Scientist: The starting design is a 64-residue minibinder against the DUF1934 domain-containing protein of Intestinibaculum porci.

Target: MRKKIYYKAVFDYGSHKESLTYEELGDYSFENNFHVVRFTTKDGAMRLQYNEEEVILHHDASHLLFSIVQEIDNDYSSAHGMIPLRTKVEKLSGDDQTLKFIYCLYQGEMLVSHVYIMMRMSDLSEDA

Starting binder: LIPPGFLLLLYAPSYSRYEVRDGDSVTRVERVDWDPSLSREEKEAIVDADRERESPEAMRRLGR

Structure prediction before any mutation:
Amino acid sequence: MRKKIYYKAVFDYGSHKESLTYEELGDYSFENNFHVVRFTTKDGAMRLQYNEEEVILHHDASHLLFSIVQEIDNDYSSAHGMIPLRTKVEKLSGDDQTLKFIYCLYQGEMLVSHVYIMMRMSDLSEDA
Amino acid sequence: LIPPGFLLLLYAPSYSRYEVRDGDSVTRVERVDWDPSLSREEKEAIVDADRERESPEAMRRLGR
Repeated sequence: MRKKIYYKAVFDYGSHKESLTYEELGDYSFENNFHVVRFTTKDGAMRLQYNEEEVILHHDASHLLFSIVQEIDNDYSSAHGMIPLRTKVEKLSGDDQTLKFIYCLYQGEMLVSHVYIMMRMSDLSEDA
Repeated sequence: LIPPGFLLLLYAPSYSRYEVRDGDSVTRVERVDWDPSLSREEKEAIVDADRERESPEAMRRLGR
């Protein structure tokens, strides 16, 4: 189903934050007990899969896995090779209209990222 | 090294805001100071309030 996507990620660096907003046309579906949202940005193809317990974030050929019940070790594929990253969920709430998702990302003992993701899917208001 | 929109973002612009618009496609990056002593709940509330002000949905409610 075609949707208007509003995606915002806020990266907490302590004394400052950086926010990234995408506004794109995209697609929503519900598959195998996951909400699935797809859109393409100037920075690549995004796919977010989520339900009450899990999130899978994809960007092009890379992905990260998240669970509310346990931290997950990931091998993240970057432009500079594989990076071992551990994901920890702080908050997860989402349905067919919104996603609110807060997580930490660790490399070893080091907190690399503390991120707030908010996404909204709205109906298209125009005829094709 | 800049991971895409869910890991770590670092832009090197000479200013604190950057936006690219191509038709209905928008990418926006913004850097803003905030108090490092804010609690997790306080930071979340700020982010929620910012999203509500800036969202296309909020603009439609204002009669855009």

How does it sit?

Colleague: Its second strand pairs, backbone to backbone, with target residues Lys17 to Glu23, and binder Trp34 rests against the turn beside target Asp12. Its second helix crosses the target's sheet over Val10, Tyr116 and Met118, flanked by salt bridges, while its first helix reaches target His59 and Tyr76. Every structure and effect here is computed, not measured.

Scientist: Should I prioritize threonine 27 to glutamine with lysine 43 to tryptophan?

Colleague: No, predicted binding falls sharply. Binder Thr27 lies against target Tyr22 and Lys42, and binder Lys43 forms a salt bridge with target Asp12. Tryptophan cannot supply that charge, which may matter, but the mutant has no reliable pose to inspect.

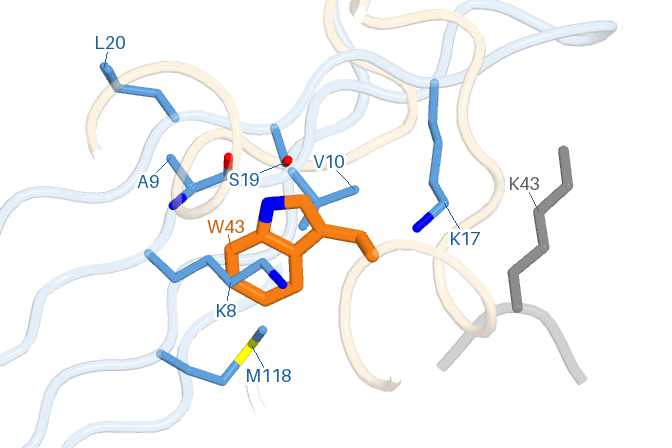
Lysine 43 to tryptophan, overlaid on the starting pose, with the old side chain gray, the new orange, and target residues including Val10 and Lys17 blue. Each close-up shows one of several predicted models, with close polar atoms joined by dashes; a bond that most other predictions lack is treated as absent in the text.

Scientist: Does combining valine 29 to isoleucine, valine 32 to methionine and methionine 59 to leucine gain or lose affinity?

Colleague: It gains predicted affinity and becomes the current lead. On the binder's pairing strand, Ile29 rests against target Leu20, which valine only grazes, so its extra carbon may help. Binder Met32 keeps valine's contacts with target Lys17, and binder position 59 has no steady contact either way. No single mutation can take the credit.

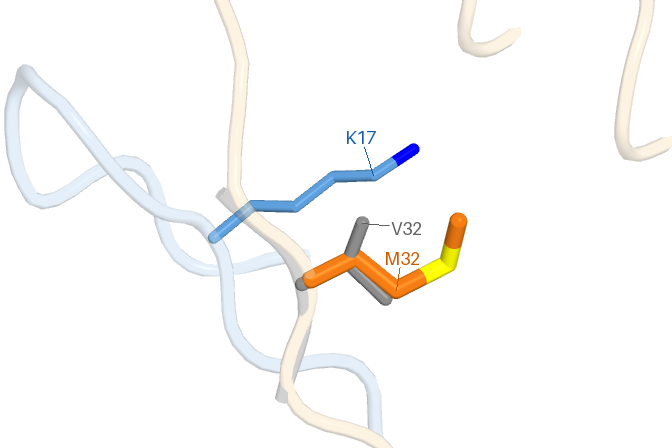
Valine 32 to methionine beside target Lys17.

Scientist: What is expected from proline 4 to tyrosine, glutamate 30 to valine and aspartate 48 to glutamate?

Colleague: A large loss of binding is likely. In the current lead, Pro4 touches target His59, Glu30 pairs with target Ser19, and Asp48 bridges to target Lys100. The mutant cannot be placed with confidence, leaving the cause open.

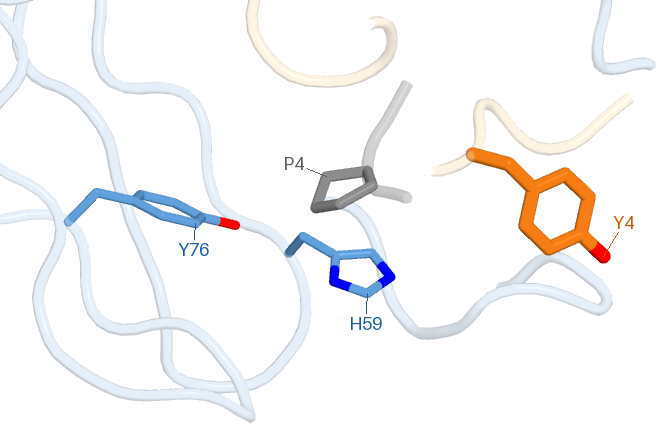
Proline 4 to tyrosine, overlaid near target His59 and Tyr76.

Scientist: Is isoleucine 29 to leucine with glutamate 30 to alanine worth making?

Colleague: No, modelled binding drops steeply, with no dependable pose. These binder positions meet target Leu20 and Ser19. Leucine and alanine both favor helices, so they might weaken the pairing strand.

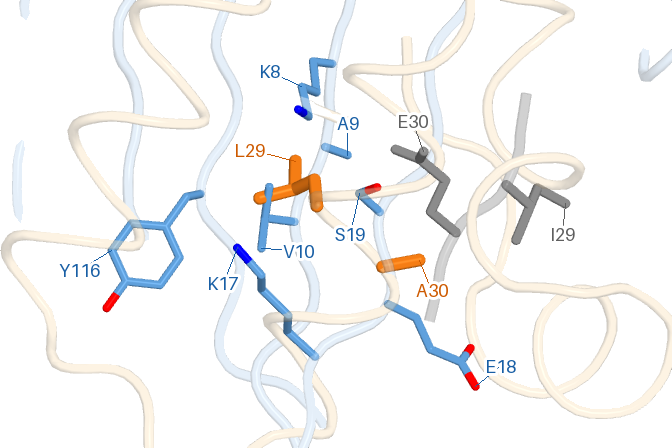
Isoleucine 29 to leucine and glutamate 30 to alanine, overlaid near target Glu18 and Ser19.

Scientist: Does affinity rise or fall with glutamate 30 to aspartate and aspartate 50 to asparagine?

Colleague: It is predicted to fall a long way. Asparagine removes the charge that binder Asp50 offers target Lys17, and aspartate is a poor strand former to set opposite target Ser19. Either could contribute, though the mutant's placement is uncertain.

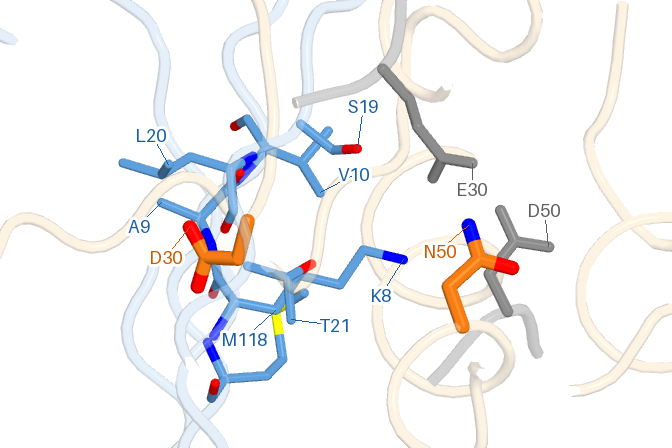
Glutamate 30 to aspartate and aspartate 50 to asparagine, overlaid near target Lys8 and Ser19.

Scientist: Would phenylalanine 6 to leucine with tyrosine 11 to aspartate keep, gain or lose binding?

Colleague: It is expected to keep it. Phe6, in the binder's first helix, nestles among target residues including Leu57, His59 and Leu64. Leucine only brushes target Phe11 in a shifted pose, suggesting the ring is dispensable. Binder position 11 has no steady contact in either design.

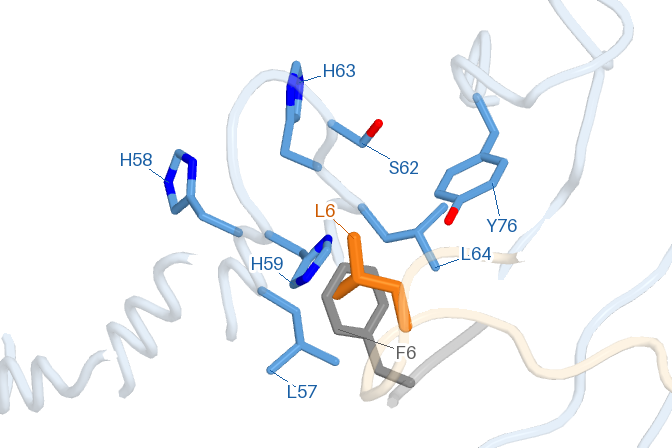
Phenylalanine 6 to leucine, with target Leu57, His59 and Leu64.

Scientist: Should I prioritize isoleucine 29 to threonine with aspartate 50 to serine?

Colleague: No, predicted binding falls. The binder's smaller, polar Thr29 hardly reaches target Leu20, and its Ser50 trades the salt bridge with target Lys17 for a hydrogen bond to target Lys8. Either change may be responsible.

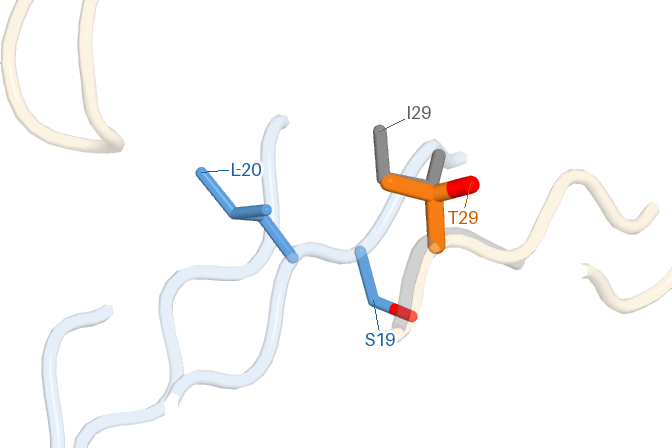
Isoleucine 29 to threonine beside target Ser19 and Leu20.

Scientist: How does affinity respond to arginine 28 to aspartate with isoleucine 46 to arginine?

Colleague: The computed loss is large, and no clear pose emerges. Binder Arg28 bridges to target Glu23, which aspartate would probably repel. Binder Ile46 only skims target Lys17, but arginine there could also bring like charges together.

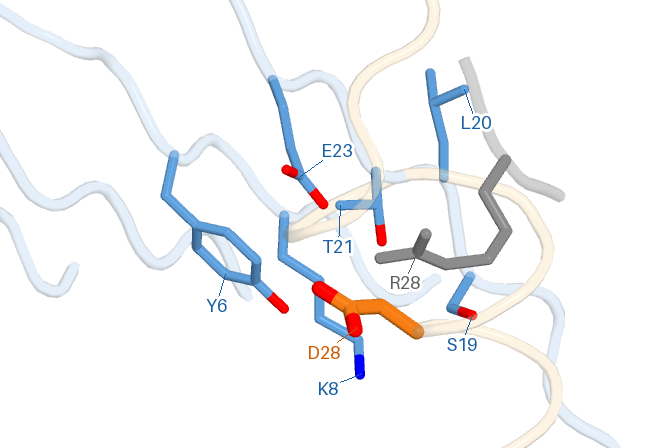
Arginine 28 to aspartate, overlaid near target Thr21 and Glu23.

Scientist: What should I expect from isoleucine 2 to aspartate, isoleucine 29 to threonine and glutamate 54 to aspartate?

Colleague: Much weaker predicted binding, without a trustworthy pose. Binder Ile2 touches target Asp43, an awkward neighbor for another acid. Binder Thr29 may again loosen contact with target Leu20, and shortening binder Glu54 could strain its links to target Tyr6 and Lys8.

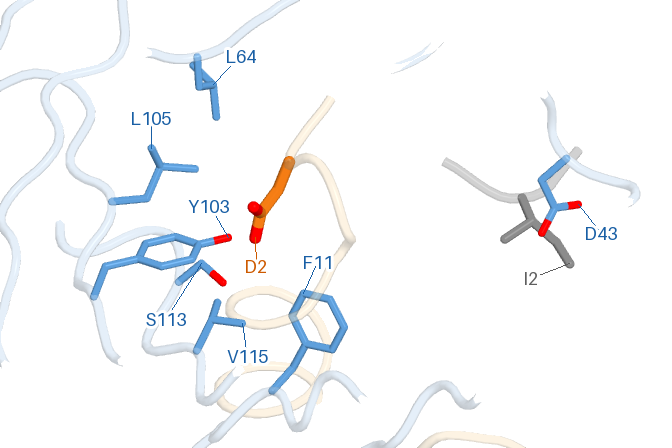
Isoleucine 2 to aspartate, overlaid with target Phe11, Asp43 and Leu64.

Scientist: Does isoleucine 2 to leucine with leucine 9 to valine deserve priority?

Colleague: Not particularly; modelled binding is about unchanged. The pose shifts, binder position 2 leaves target Asp43, and binder position 9 gives up target Phe11 and Tyr13, barely reaching target Glu18. Those original contacts appear expendable.

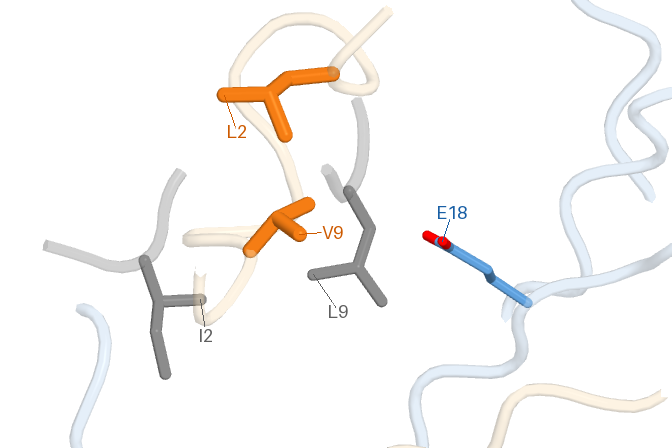
Leucine 9 to valine and isoleucine 2 to leucine, with target Glu18 and the old binder overlaid on the new pose.

Scientist: Is affinity gained or lost with threonine 27 to methionine, tryptophan 34 to asparagine and arginine 60 to glutamate?

Colleague: A great deal is lost in the prediction. Binder Trp34 lies against target Asp12, His16 and Lys17 and hydrogen-bonds around that turn, a surface asparagine probably cannot cover. Binder Arg60 makes little contact, but its Thr27 touches target Tyr22 and Lys42, so the blame stays uncertain, as does the new pose.

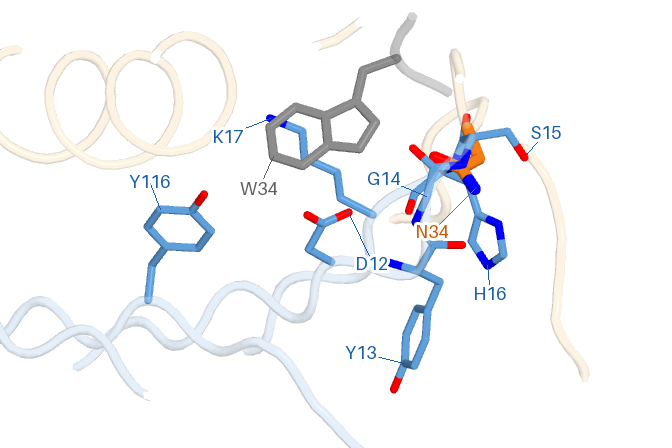
Tryptophan 34 to asparagine, overlaid near target Asp12, His16 and Lys17.

Scientist: How would binding fare with glutamate 44 to leucine, aspartate 50 to histidine and proline 56 to tyrosine?

Colleague: It is expected to fall heavily. Along the binder's second helix, Glu44 bridges to target Lys91 and Lys100, Asp50 bridges to target Lys17, and Pro56 touches target Arg120. Removing two acids facing lysines may be costly, though the mutant's contacts are unresolved.

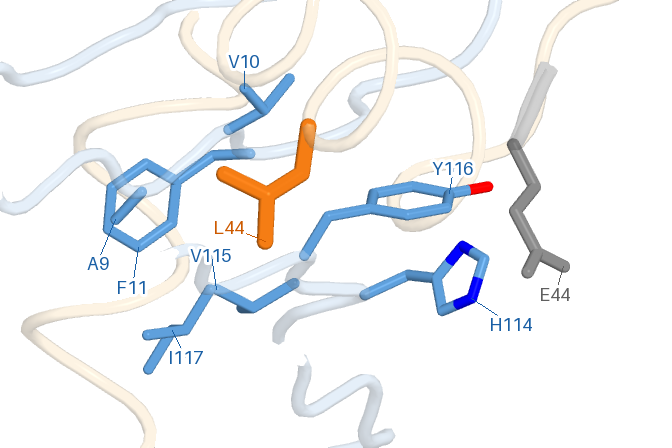
Glutamate 44 to leucine, overlaid near target His114 and Tyr116.

Scientist: Should I favor leucine 7 to methionine with arginine 60 to lysine?

Colleague: There is no particular reason to, as predicted binding holds level. Binder Met7 leans on target Tyr76 as leucine does, and binder Lys60 loses only a glancing contact with target Asp127. Both mutations preserve the side chain's character.

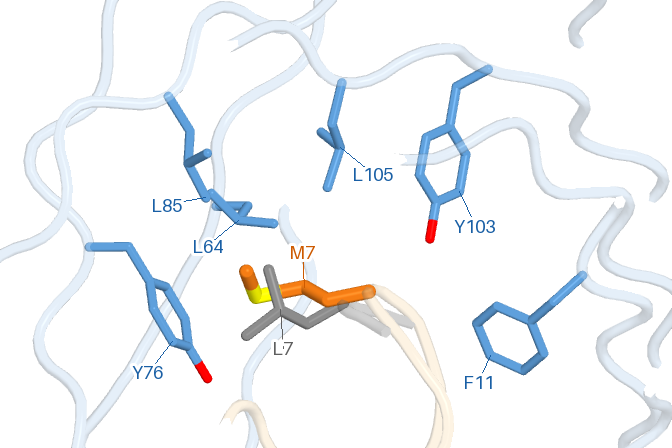
Leucine 7 to methionine, with target Leu64 and Tyr76.

Scientist: Does arginine 51 to leucine with proline 56 to alanine gain or lose affinity?

Colleague: It gains a great deal of predicted affinity and becomes the current lead. Binder Leu51 keeps contact with target Met118 while removing a positive charge near target Arg120, and alanine may suit the helix better than proline. The pose shifts: binder Glu52 now bridges to target Lys100 and Arg120, and binder Ser55 meets target Tyr6. Meanwhile, binder Ala56 only grazes target Arg120, and the bridges from binder Glu44 to target Lys100 and binder Asp50 to target Lys17 disappear. The two mutations' shares are unknown.

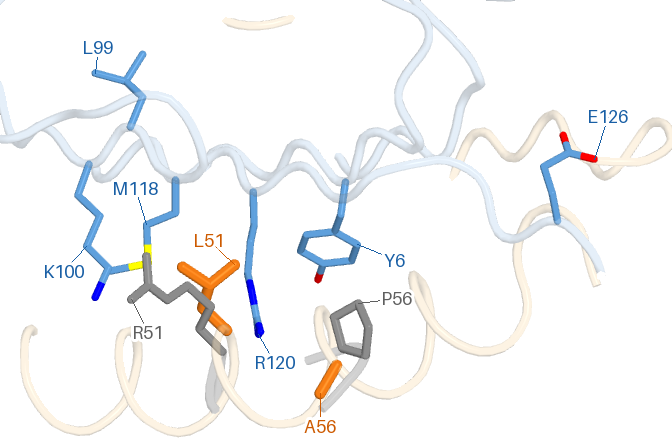
Arginine 51 to leucine and proline 56 to alanine, with target Met118 and Arg120.

Scientist: Would glutamate 30 to valine with aspartate 48 to glutamate keep, gain or lose binding?

Colleague: It is predicted to keep it. Binder Val30 retains the backbone bond to target Ser19, and the binder's longer Glu48 bridges to target Lys100, which aspartate now scarcely reaches. That casts suspicion on proline 4 to tyrosine in the earlier triple mutant, although the background differs.

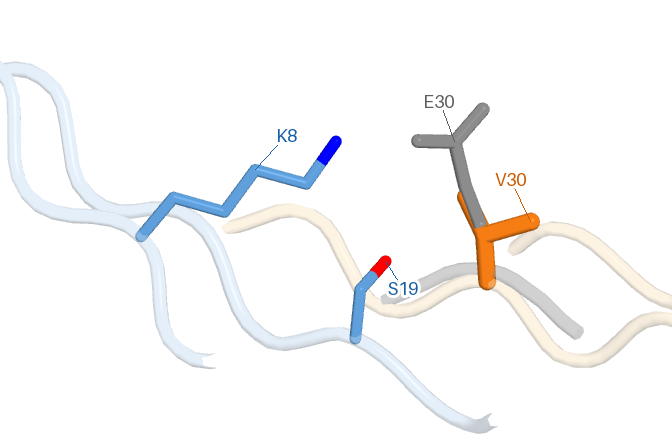
Glutamate 30 to valine, with target Lys8 and Ser19.

Scientist: Should I prioritize leucine 8 to isoleucine with lysine 43 to leucine?

Colleague: No, computed binding falls sharply. Binder Ile8 loses leucine's packing against target Phe11, Glu18 and Ser19. Binder Leu43 meets target Tyr116 instead of bridging to target Asp12, and binder Trp34 loses hydrogen bonds to target Asp12 and Ser15. The lysine may help secure that turn, and new first-helix contacts apparently cannot compensate.

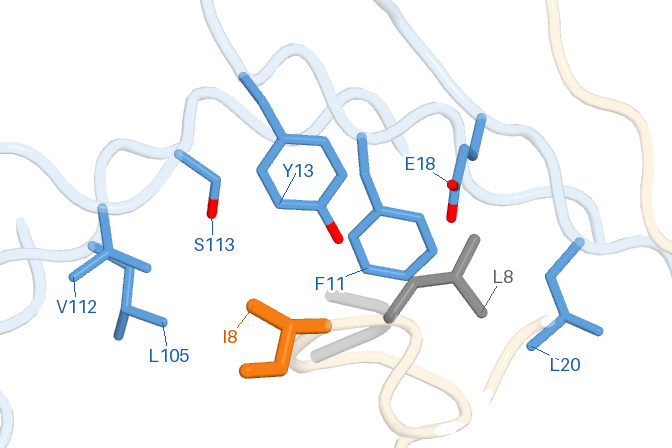
Leucine 8 to isoleucine, with target Phe11, Tyr13 and Glu18.

Scientist: What happens to affinity with arginine 28 to phenylalanine and leucine 51 to tryptophan?

Colleague: It is roughly conserved in the prediction. Binder Trp51 spreads beyond target Met118 to neighbors including Tyr6, Lys100 and Arg120. Binder Phe28 stays paired with target Thr21 but loses the salt bridge to target Glu23. A gain and a loss may be cancelling.

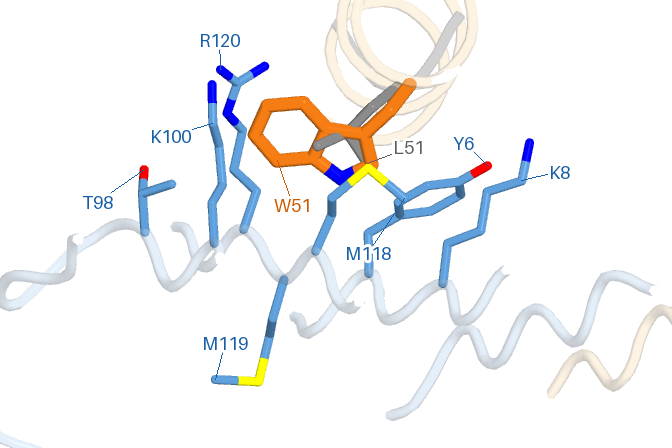
Leucine 51 to tryptophan, with target Tyr6, Met118 and Arg120.

Scientist: What is expected from aspartate 24 to glutamate, serine 55 to glutamine and leucine 62 to tyrosine?

Colleague: Modelled binding stays about the same. Binder Glu24 gains a salt bridge to target Lys4, while binder Tyr62 loses leucine's hold on that region. Binder Gln55 still touches target Tyr6 and Arg120, without serine's hydrogen bond. It looks like an even trade.

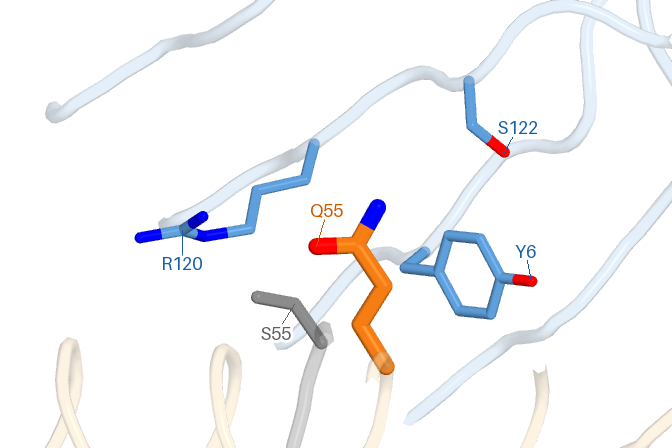
Serine 55 to glutamine, with target Tyr6 and Arg120.

Scientist: Is aspartate 33 to leucine with leucine 51 to phenylalanine worth making?

Colleague: Yes, predicted binding rises, making this the current lead. Binder Phe51 keeps target Met118 and adds target Tyr6, Lys100, Met119 and Arg120, whereas binder position 33 only brushes target Ser15 and His16 either way. The ring's broader packing is the likelier cause, though no mutant isolates it.

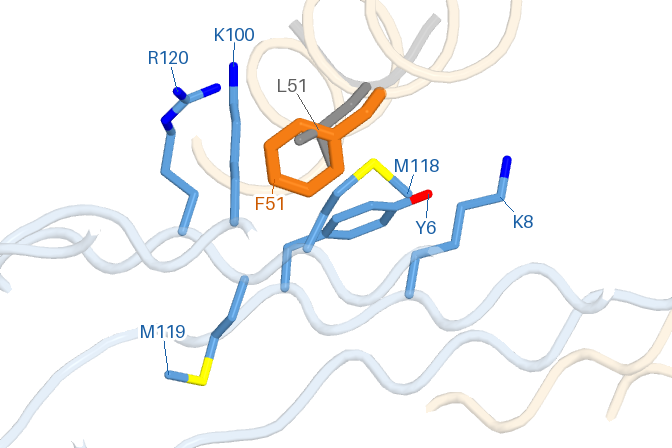
Leucine 51 to phenylalanine, with target Tyr6, Met118 and Arg120.

Scientist: Which design is best overall?

Colleague: That one, with far better predicted binding than the start. It carries Ile29, Met32, Leu33, Phe51, Ala56 and Leu59.

Final binder: LIPPGFLLLLYAPSYSRYEVRDGDSVTRIERMLWDPSLSREEKEAIVDADFERESAEALRRLGR

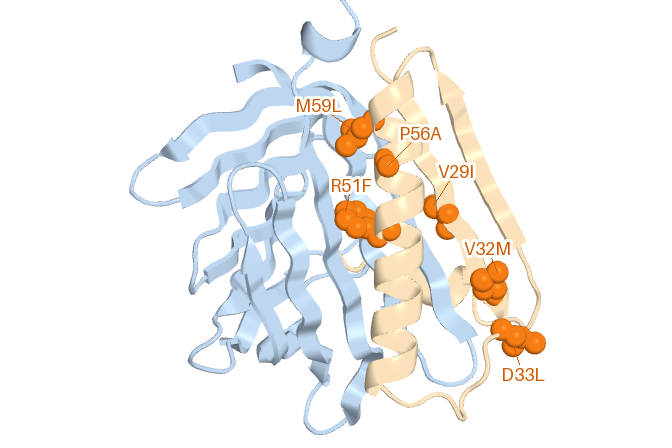
The final complex, with the target pale blue, the binder pale orange, and side chains that differ from the start as orange spheres.

Scientist: What does this target want from a binder?

Colleague: The predictions favor a strand paired along target Lys17 to Glu23, with isoleucine at binder position 29 against target Leu20. They favor keeping binder Trp34 and Lys43 around target Asp12. On the second helix, they favor a hydrophobic residue at 51, phenylalanine in the best design, over target Met118, with acids at binder positions 44, 48 and 52 facing target Lys91, Lys100 and Arg120. Binder positions 6, 7 and 9 seem tolerant of other hydrophobic residues.

The mutations come in groups, so single-residue lessons remain inferences. Still, the predictions argue against an acid at binder position 28, leucine or threonine at 29, a small residue at 34, and removing the charge at 43 or 44.